# Side-chain swaps in a nanobody directed at a DUF411 protein

The starting design was a 122-residue nanobody, modelled against a DUF411 domain-containing protein from Burkholderiales. The structures and binding effects described here are computed estimates, and none was measured.

Target sequence, possibly a single domain of the protein: MLRVGRAMAAGGVAWGLGAWPGWVGAQQRPQVEIWKGPSCECCHDWMAHLRRHGLDIGPVHDEGNTEARQRLGIPLRLGSCHTGWVMGYALEGHVPAEDVWRLLRERPDAAGLAVPGMPVGSPGMDGAAYQGRRDPFAVLLVDRQGRTRVWRQVG

Starting nanobody: QVQLVESGGGSVQAGGSLRLSCAASGSSFSRYVVGWYRQAPGKQRELVAAISDSDNTLYADFVKGRFTISRDNAKNTVYLQMNSLKPEDTAVYYCKAQRAHFSSDPEPYDYWGQGTQVTVSS

Predicted complex (target, then binder):
Amino acid sequence: MLRVGRAMAAGGVAWGLGAWPGWVGAQQRPQVEIWKGPSCECCHDWMAHLRRHGLDIGPVHDEGNTEARQRLGIPLRLGSCHTGWVMGYALEGHVPAEDVWRLLRERPDAAGLAVPGMPVGSPGMDGAAYQGRRDPFAVLLVDRQGRTRVWRQVG
Amino acid sequence: QVQLVESGGGSVQAGGSLRLSCAASGSSFSRYVVGWYRQAPGKQRELVAAISDSDNTLYADFVKGRFTISRDNAKNTVYLQMNSLKPEDTAVYYCKAQRAHFSSDPEPYDYWGQGTQVTVSS
Repeated sequence: MLRVGRAMAAGGVAWGLGAWPGWVGAQQRPQVEIWKGPSCECCHDWMAHLRRHGLDIGPVHDEGNTEARQRLGIPLRLGSCHTGWVMGYALEGHVPAEDVWRLLRERPDAAGLAVPGMPVGSPGMDGAAYQGRRDPFAVLLVDRQGRTRVWRQVG
Repeated sequence: QVQLVESGGGSVQAGGSLRLSCAASGSSFSRYVVGWYRQAPGKQRELVAAISDSDNTLYADFVKGRFTISRDNAKNTVYLQMNSLKPEDTAVYYCKAQRAHFSSDPEPYDYWGQGTQVTVSS
């Protein structure tokens, strides 16, 4: 049992401990850049979901996501209320964090992932107001020509 | 047309260190997400670490803080510093450059290096 007095650490001694274990060797936290409308509640809930699952939020742009969606290679027909960008991939809509991690690990030749619309039960669409309701939805892999295939079926 | 050349591989005792380099020609690395992958005999190629065009980094869980990826755009080179090496790190290590932004250009989005062997003896 270490009996080193914690009061002496409050003395402001110039000897800093080296890097804390949490600063070196910590699980990596890729940053997701976000485009959303200025009053998007479900977007904020989705961002909180990402943070709980080891992803950080980078810059957040409140000017809407229509231009970013198009520029980042996601067809309009797959659109949702927000668009993200992480490590070379677009994320359209309420993509579950587990699918983002799989995407980042597998790094397919694609534009990114989409969950079109706002399916009830998807991350950020699953608060108490939905009373546990969970509609099935697909997470889609979007290729560089805008074509899709099912990445994962949820529900 | 982008070409990637890995270097810095070799043989080392367990606990040792190696620094891998991936140098690019034909285009600037500043426009790419660059990753290090490894493939041991009989296994699938797996991501080790990646660095984005904005220096955001990602490491595989098995790295456990032992490796550091970094980018020097002035030298058009990405590095993988590998410390505390273990025999299970033995593999061919590949550099991959993936275009960081969507483009309608017909050029490939991905470029791979030829690989460099890393061998860690117990």

Numbering runs sequentially along each chain and follows no antibody scheme. The nanobody sat on the target mainly through CDR2 and CDR3. In CDR2, N56 lay against target P30, Q31 and M87, while L58 rested on the helix carrying target W101 and L104. In CDR3, K96 and Q98 hydrogen-bonded to target R107, F102 covered target L72, G73 and R144, and D110 lay near target D109. Each mutant was built from, and compared with, the best design so far, called the working design.

## 1. Y59->F + F102->Y

This mutant was predicted to bind much more weakly. Binder Y59, in CDR2, had leaned on target Q28, and F102 on L72, G73 and R144. One ring lost a hydroxyl and the other gained one, but no reliable pose emerged to show which swap mattered.

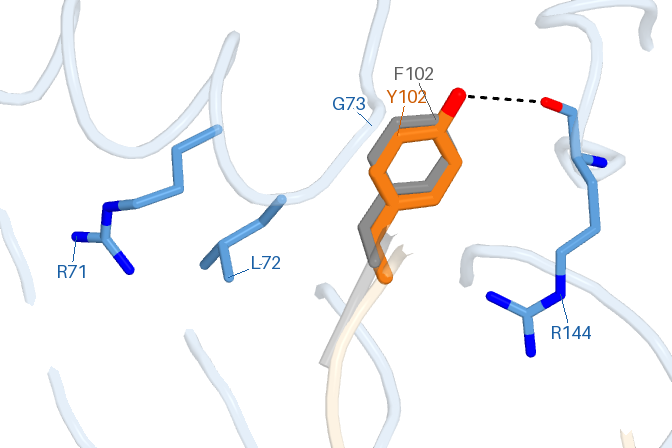
F102->Y near target R71, L72, G73 and R144, with the old side chain gray, the new one orange and target residues blue. Only one of the repeated predictions is pictured each time, with dashes for its possible hydrogen bonds; a bond that most other predictions lack is treated as absent in the text.

## 2. Q98->P + H101->F

Much weaker binding was predicted for these CDR3 swaps. Binder Q98 had hydrogen-bonded to target R107, while H101 only grazed target W85. Proline cannot make that side-chain bond and also constrains the backbone. The mutant could not be placed with confidence, however, and phenylalanine may have contributed.

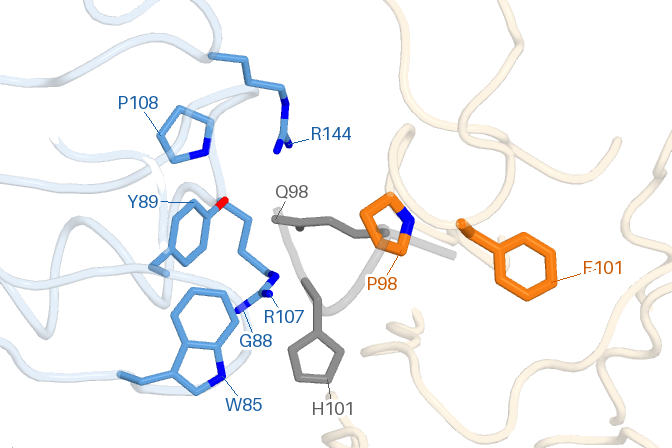
Q98->P + H101->F laid onto the earlier pose, near target W85, Y89 and R107.

## 3. N56->E

Glutamate here was predicted to weaken binding greatly, and the pose became uncertain. Binder N56 had lain against target P30, Q31 and M87 and hydrogen-bonded to the Q31 backbone. Glutamate lacks the amide's hydrogen-bond donor and brings a charge, either of which might suit this uncharged patch poorly.

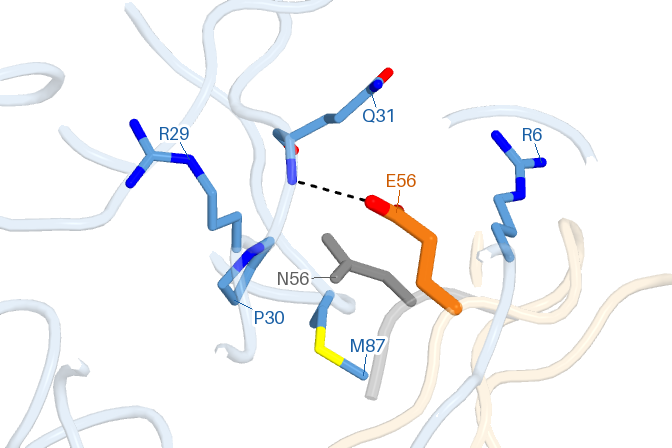
N56->E with target R29, P30, Q31 and M87.

## 4. L58->D

The mutant was predicted to bind far more weakly and found no dependable pose. Binder L58 had nestled against target W101 and L104. Aspartate probably gave up that hydrophobic contact while placing a charge where it would be costly to shed water.

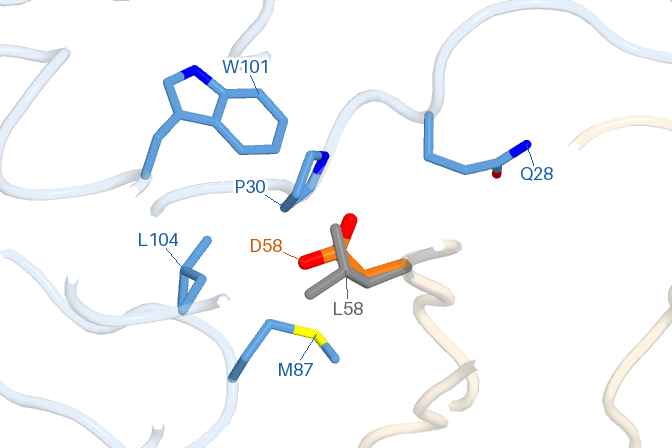
L58->D laid onto the earlier pose, near target M87, W101 and L104.

## 5. F102->P

With proline in this CDR3 position, the nanobody was predicted to bind more tightly, and it became the working design. Phenylalanine had spanned target L72, G73 and R144, whereas proline touched L72 and W85. Its compact nonpolar ring may have fitted these hydrophobic residues better, or steadied the loop.

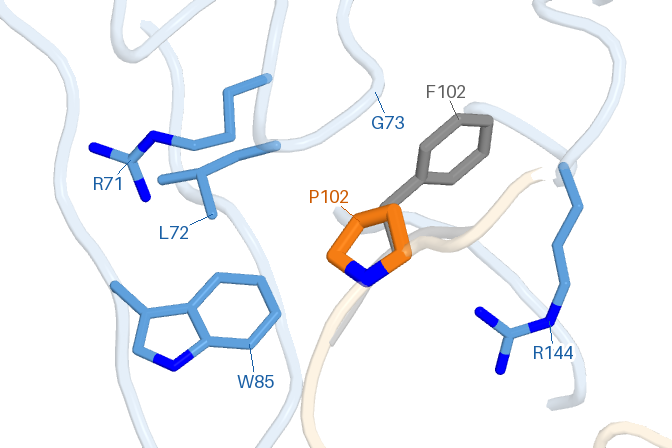
F102->P with target L72, G73, W85 and R144.

## 6. Q98->N

Shortening this side chain led to much weaker predicted binding. Binder Q98 had hydrogen-bonded to target R107, which asparagine only brushed. The amide was the same but sat one methylene closer to the backbone, suggesting that reach mattered.

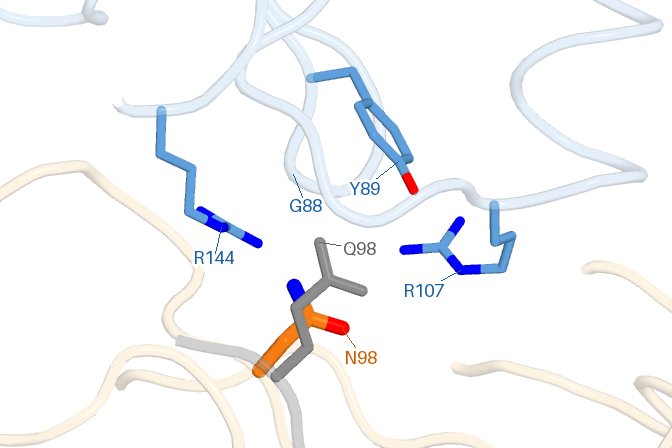
Q98->N with target G88, Y89 and R107.

## 7. N56->Q

This mutant was predicted to bind more tightly and was carried forward. Glutamine kept the hydrogen bond to the target Q31 backbone and still lay against Q31, but left P30 and M87. Meanwhile, binder Q98 gained a hydrogen bond to target Y89. The longer neutral amide may have let the nanobody settle more favorably while holding its CDR2 anchor.

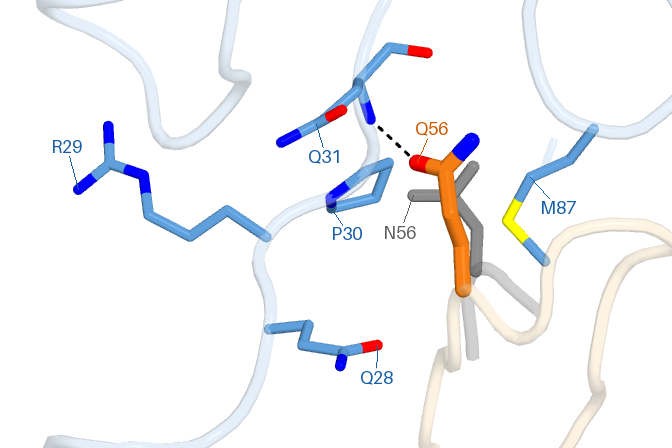
N56->Q with target P30, Q31 and M87.

## 8. R99->L + Y109->T

Together, these CDR3 swaps were predicted to weaken binding. Binder R99 had no stable partner, and leucine merely skimmed target G88. Binder Y109 had rested on target R144, to which threonine now hydrogen-bonded. The pose moved, and binder D110 formed a salt bridge with R144. These apparently favorable contacts did not explain the loss.

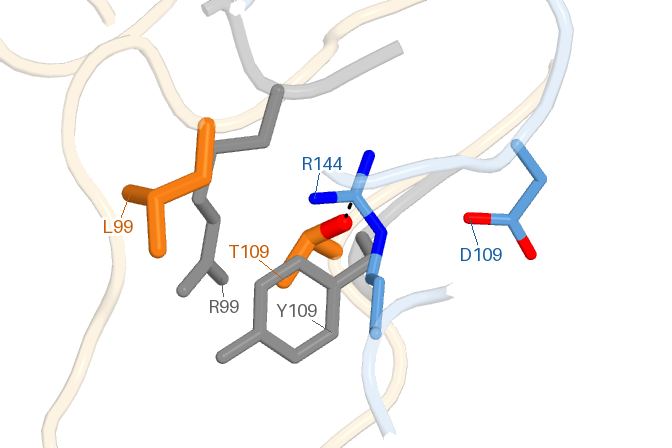
R99->L + Y109->T with target D109 and R144.

## 9. Q98->R + H101->V

The pair was predicted to bind much more weakly. Binder Q98 had hydrogen-bonded to target Y89 and R107. Arginine instead lay against Y89 and bonded to the backbone of target G88, P108 and A110, while both it and binder K96 sat near the like charge of R107. Valine scarcely reached target W85, on which binder H101 had rested. Repulsion and lost packing were both plausible costs.

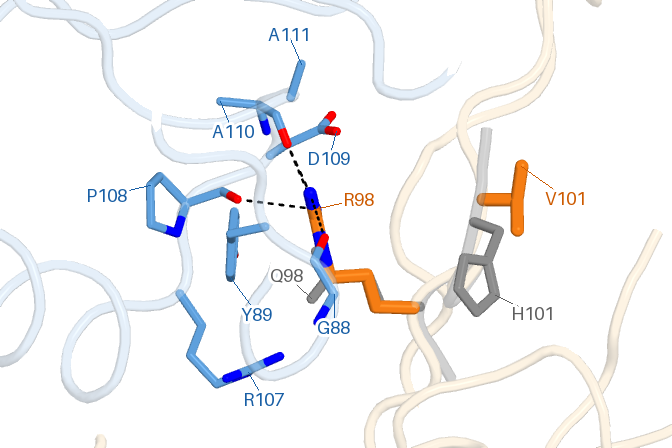
Q98->R + H101->V with target G88, Y89, R107, P108 and A110.

## 10. Q98->R

Arginine alone was also predicted to bind much more weakly, so the previous loss did not require valine. It lay against target G88 and Y89 and hydrogen-bonded to the G88 and A110 backbone. In this setting, those contacts apparently could not replace glutamine's bonds to Y89 and R107.

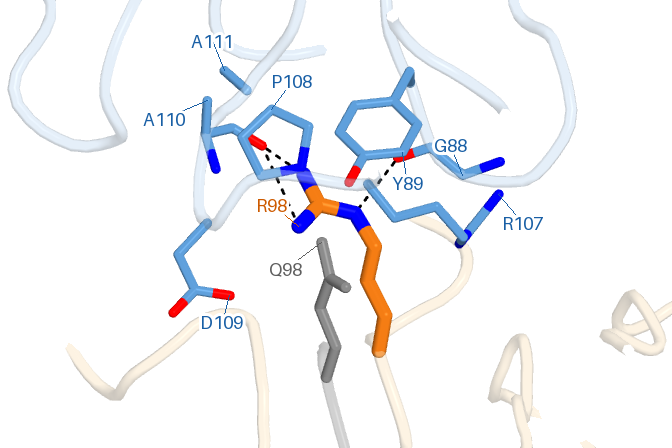
Q98->R with target G88, Y89, R107 and A110.

## 11. Y109->T + D110->S

Tighter binding was predicted for this CDR3 pair, which became the working design. Threonine rested on target R144, as tyrosine had. Binder D110 had faced the like charge of target D109, whereas serine hydrogen-bonded to it. Binder K96 gained a salt bridge to that aspartate and Q98 a bond to the target R107 backbone, although binder V33 left target M87. Relief of repulsion was a plausible explanation, but neither swap was tested alone.

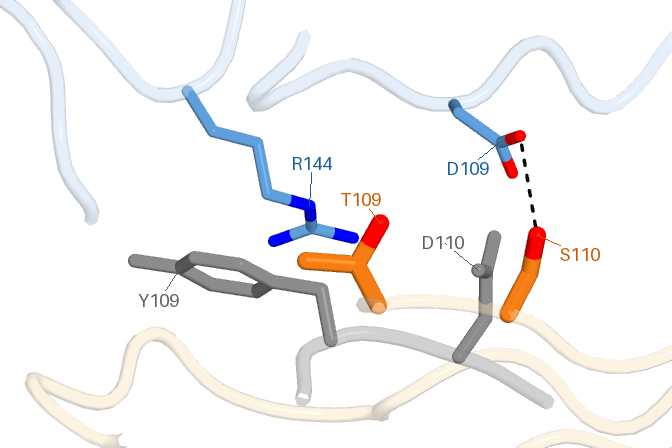
Y109->T + D110->S with target D109 and R144.

## 12. Q56->N

Restoring asparagine was predicted to weaken binding. It kept the bond to the target Q31 backbone and returned to P30 and M87, but the pose shifted. Binder K96 and S110 lost their links to target D109, and Q98 its bond to the R107 backbone. New contacts from binder V33 to M87 and binder T109 to D109 apparently did not compensate. Side-chain length in CDR2 thus seemed to influence how CDR3 sat.

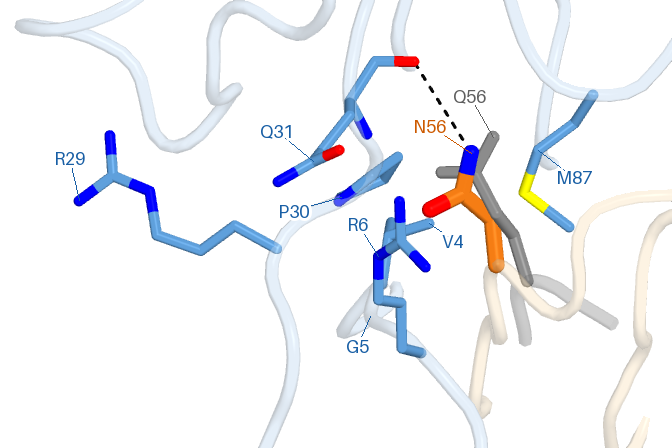
Q56->N with target P30, Q31 and M87.

## 13. T57->Q + Q98->R

This mutant was predicted to bind more weakly. In CDR2, binder T57 had only grazed target Q28 and M87, and glutamine found no lasting partner. Arginine traded Q98's hydrogen bonds to target Y89, R107 and P108 for bonds to the G88 and A110 backbone, and lay near the positive R107 and R144. Binder L58 also left target W101. Either swap could have contributed.

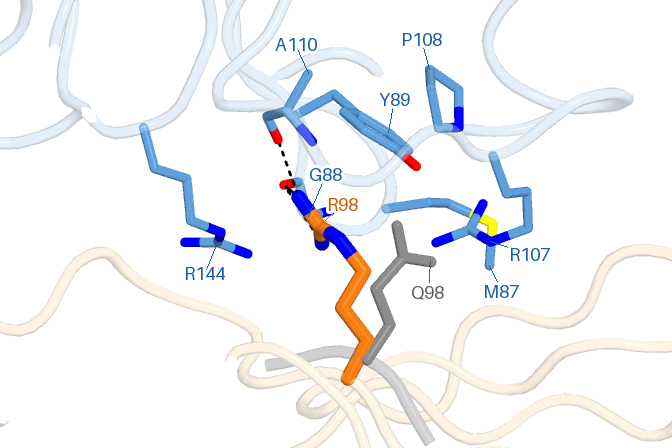
Q98->R with target G88, Y89, R107, A110 and R144.

## 14. Q98->R + R99->L

Predicted binding was essentially unchanged, and the working design was retained. Arginine again bonded to the target G88 and A110 backbone near R107 and R144, but this time also kept a hydrogen bond to Y89. Binder R99 had only brushed R144, whereas leucine bonded to it through its own backbone. Removing the neighboring positive charge may have offset the cost of adding one at position 98.

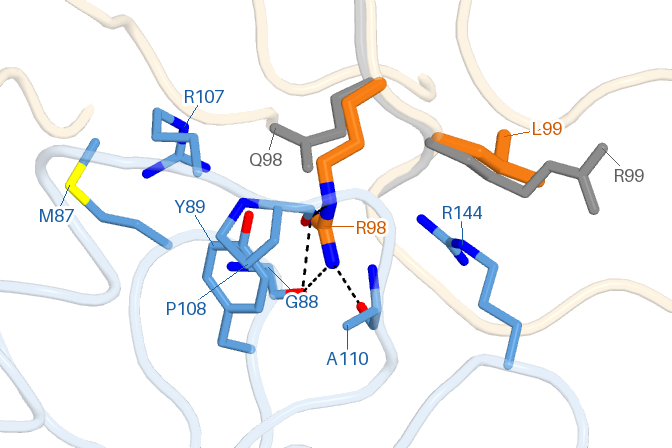
Q98->R + R99->L with target G88, Y89, R107, A110 and R144.

## 15. I51->Y

Weaker binding was predicted for this CDR2 swap. Neither isoleucine nor tyrosine made a stable target contact, yet the pose moved and binder Q98 lost its bond to the target R107 backbone. The effect was presumably indirect, perhaps because the larger ring disturbed packing beneath CDR2.

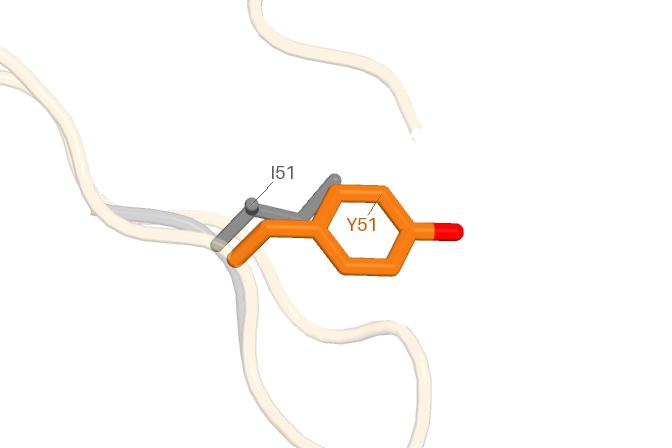
I51->Y, with no target residue close enough to be drawn.

## The final design and the target's preferences

The best design was mutant 11, carrying N56->Q + F102->P + Y109->T + D110->S. Its interface was modelled with confidence, and it was predicted to bind much more tightly than the starting design.

Final nanobody: QVQLVESGGGSVQAGGSLRLSCAASGSSFSRYVVGWYRQAPGKQRELVAAISDSDQTLYADFVKGRFTISRDNAKNTVYLQMNSLKPEDTAVYYCKAQRAHPSSDPEPTSYWGQGTQVTVSS

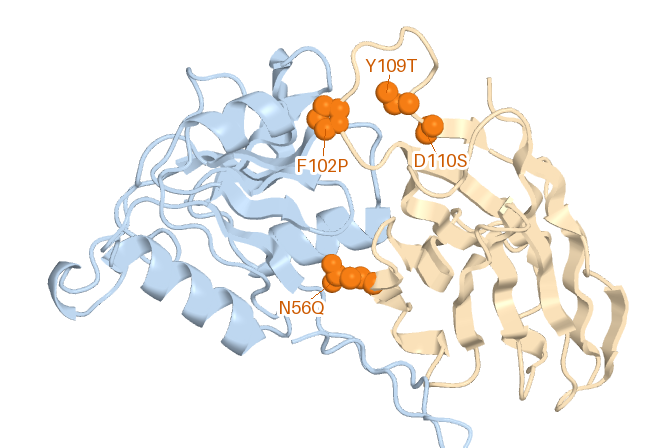
The final complex, with the target pale blue, the binder pale orange and side chains that differ from the start shown as orange spheres.

The predictions favored hydrophobic contacts combined with neutral hydrogen-bonding side chains of the right length. In CDR2, they preferred glutamine at binder position 56, bonded to the target Q31 backbone, and leucine at 58, against target M87, W101 and L104. Binder S52 added contact with M87, and framework L47 with target R105 and R107.

In CDR3, they favored glutamine at 98, reaching target Y89, R107 and P108, and compact proline at 102, on target L72, with binder H101 resting on W85. Binder T109 and S110 were favored as a pair, with threonine on target R144, and serine and binder K96 both engaging target D109.

The predictions argued against acidic residues at binder positions 56 and 58, and probably at 110, against shorter amides at 56 and 98, and against a bulky ring at 51. Arginine at 98 was best avoided too, since it only drew level when accompanied by R99->L.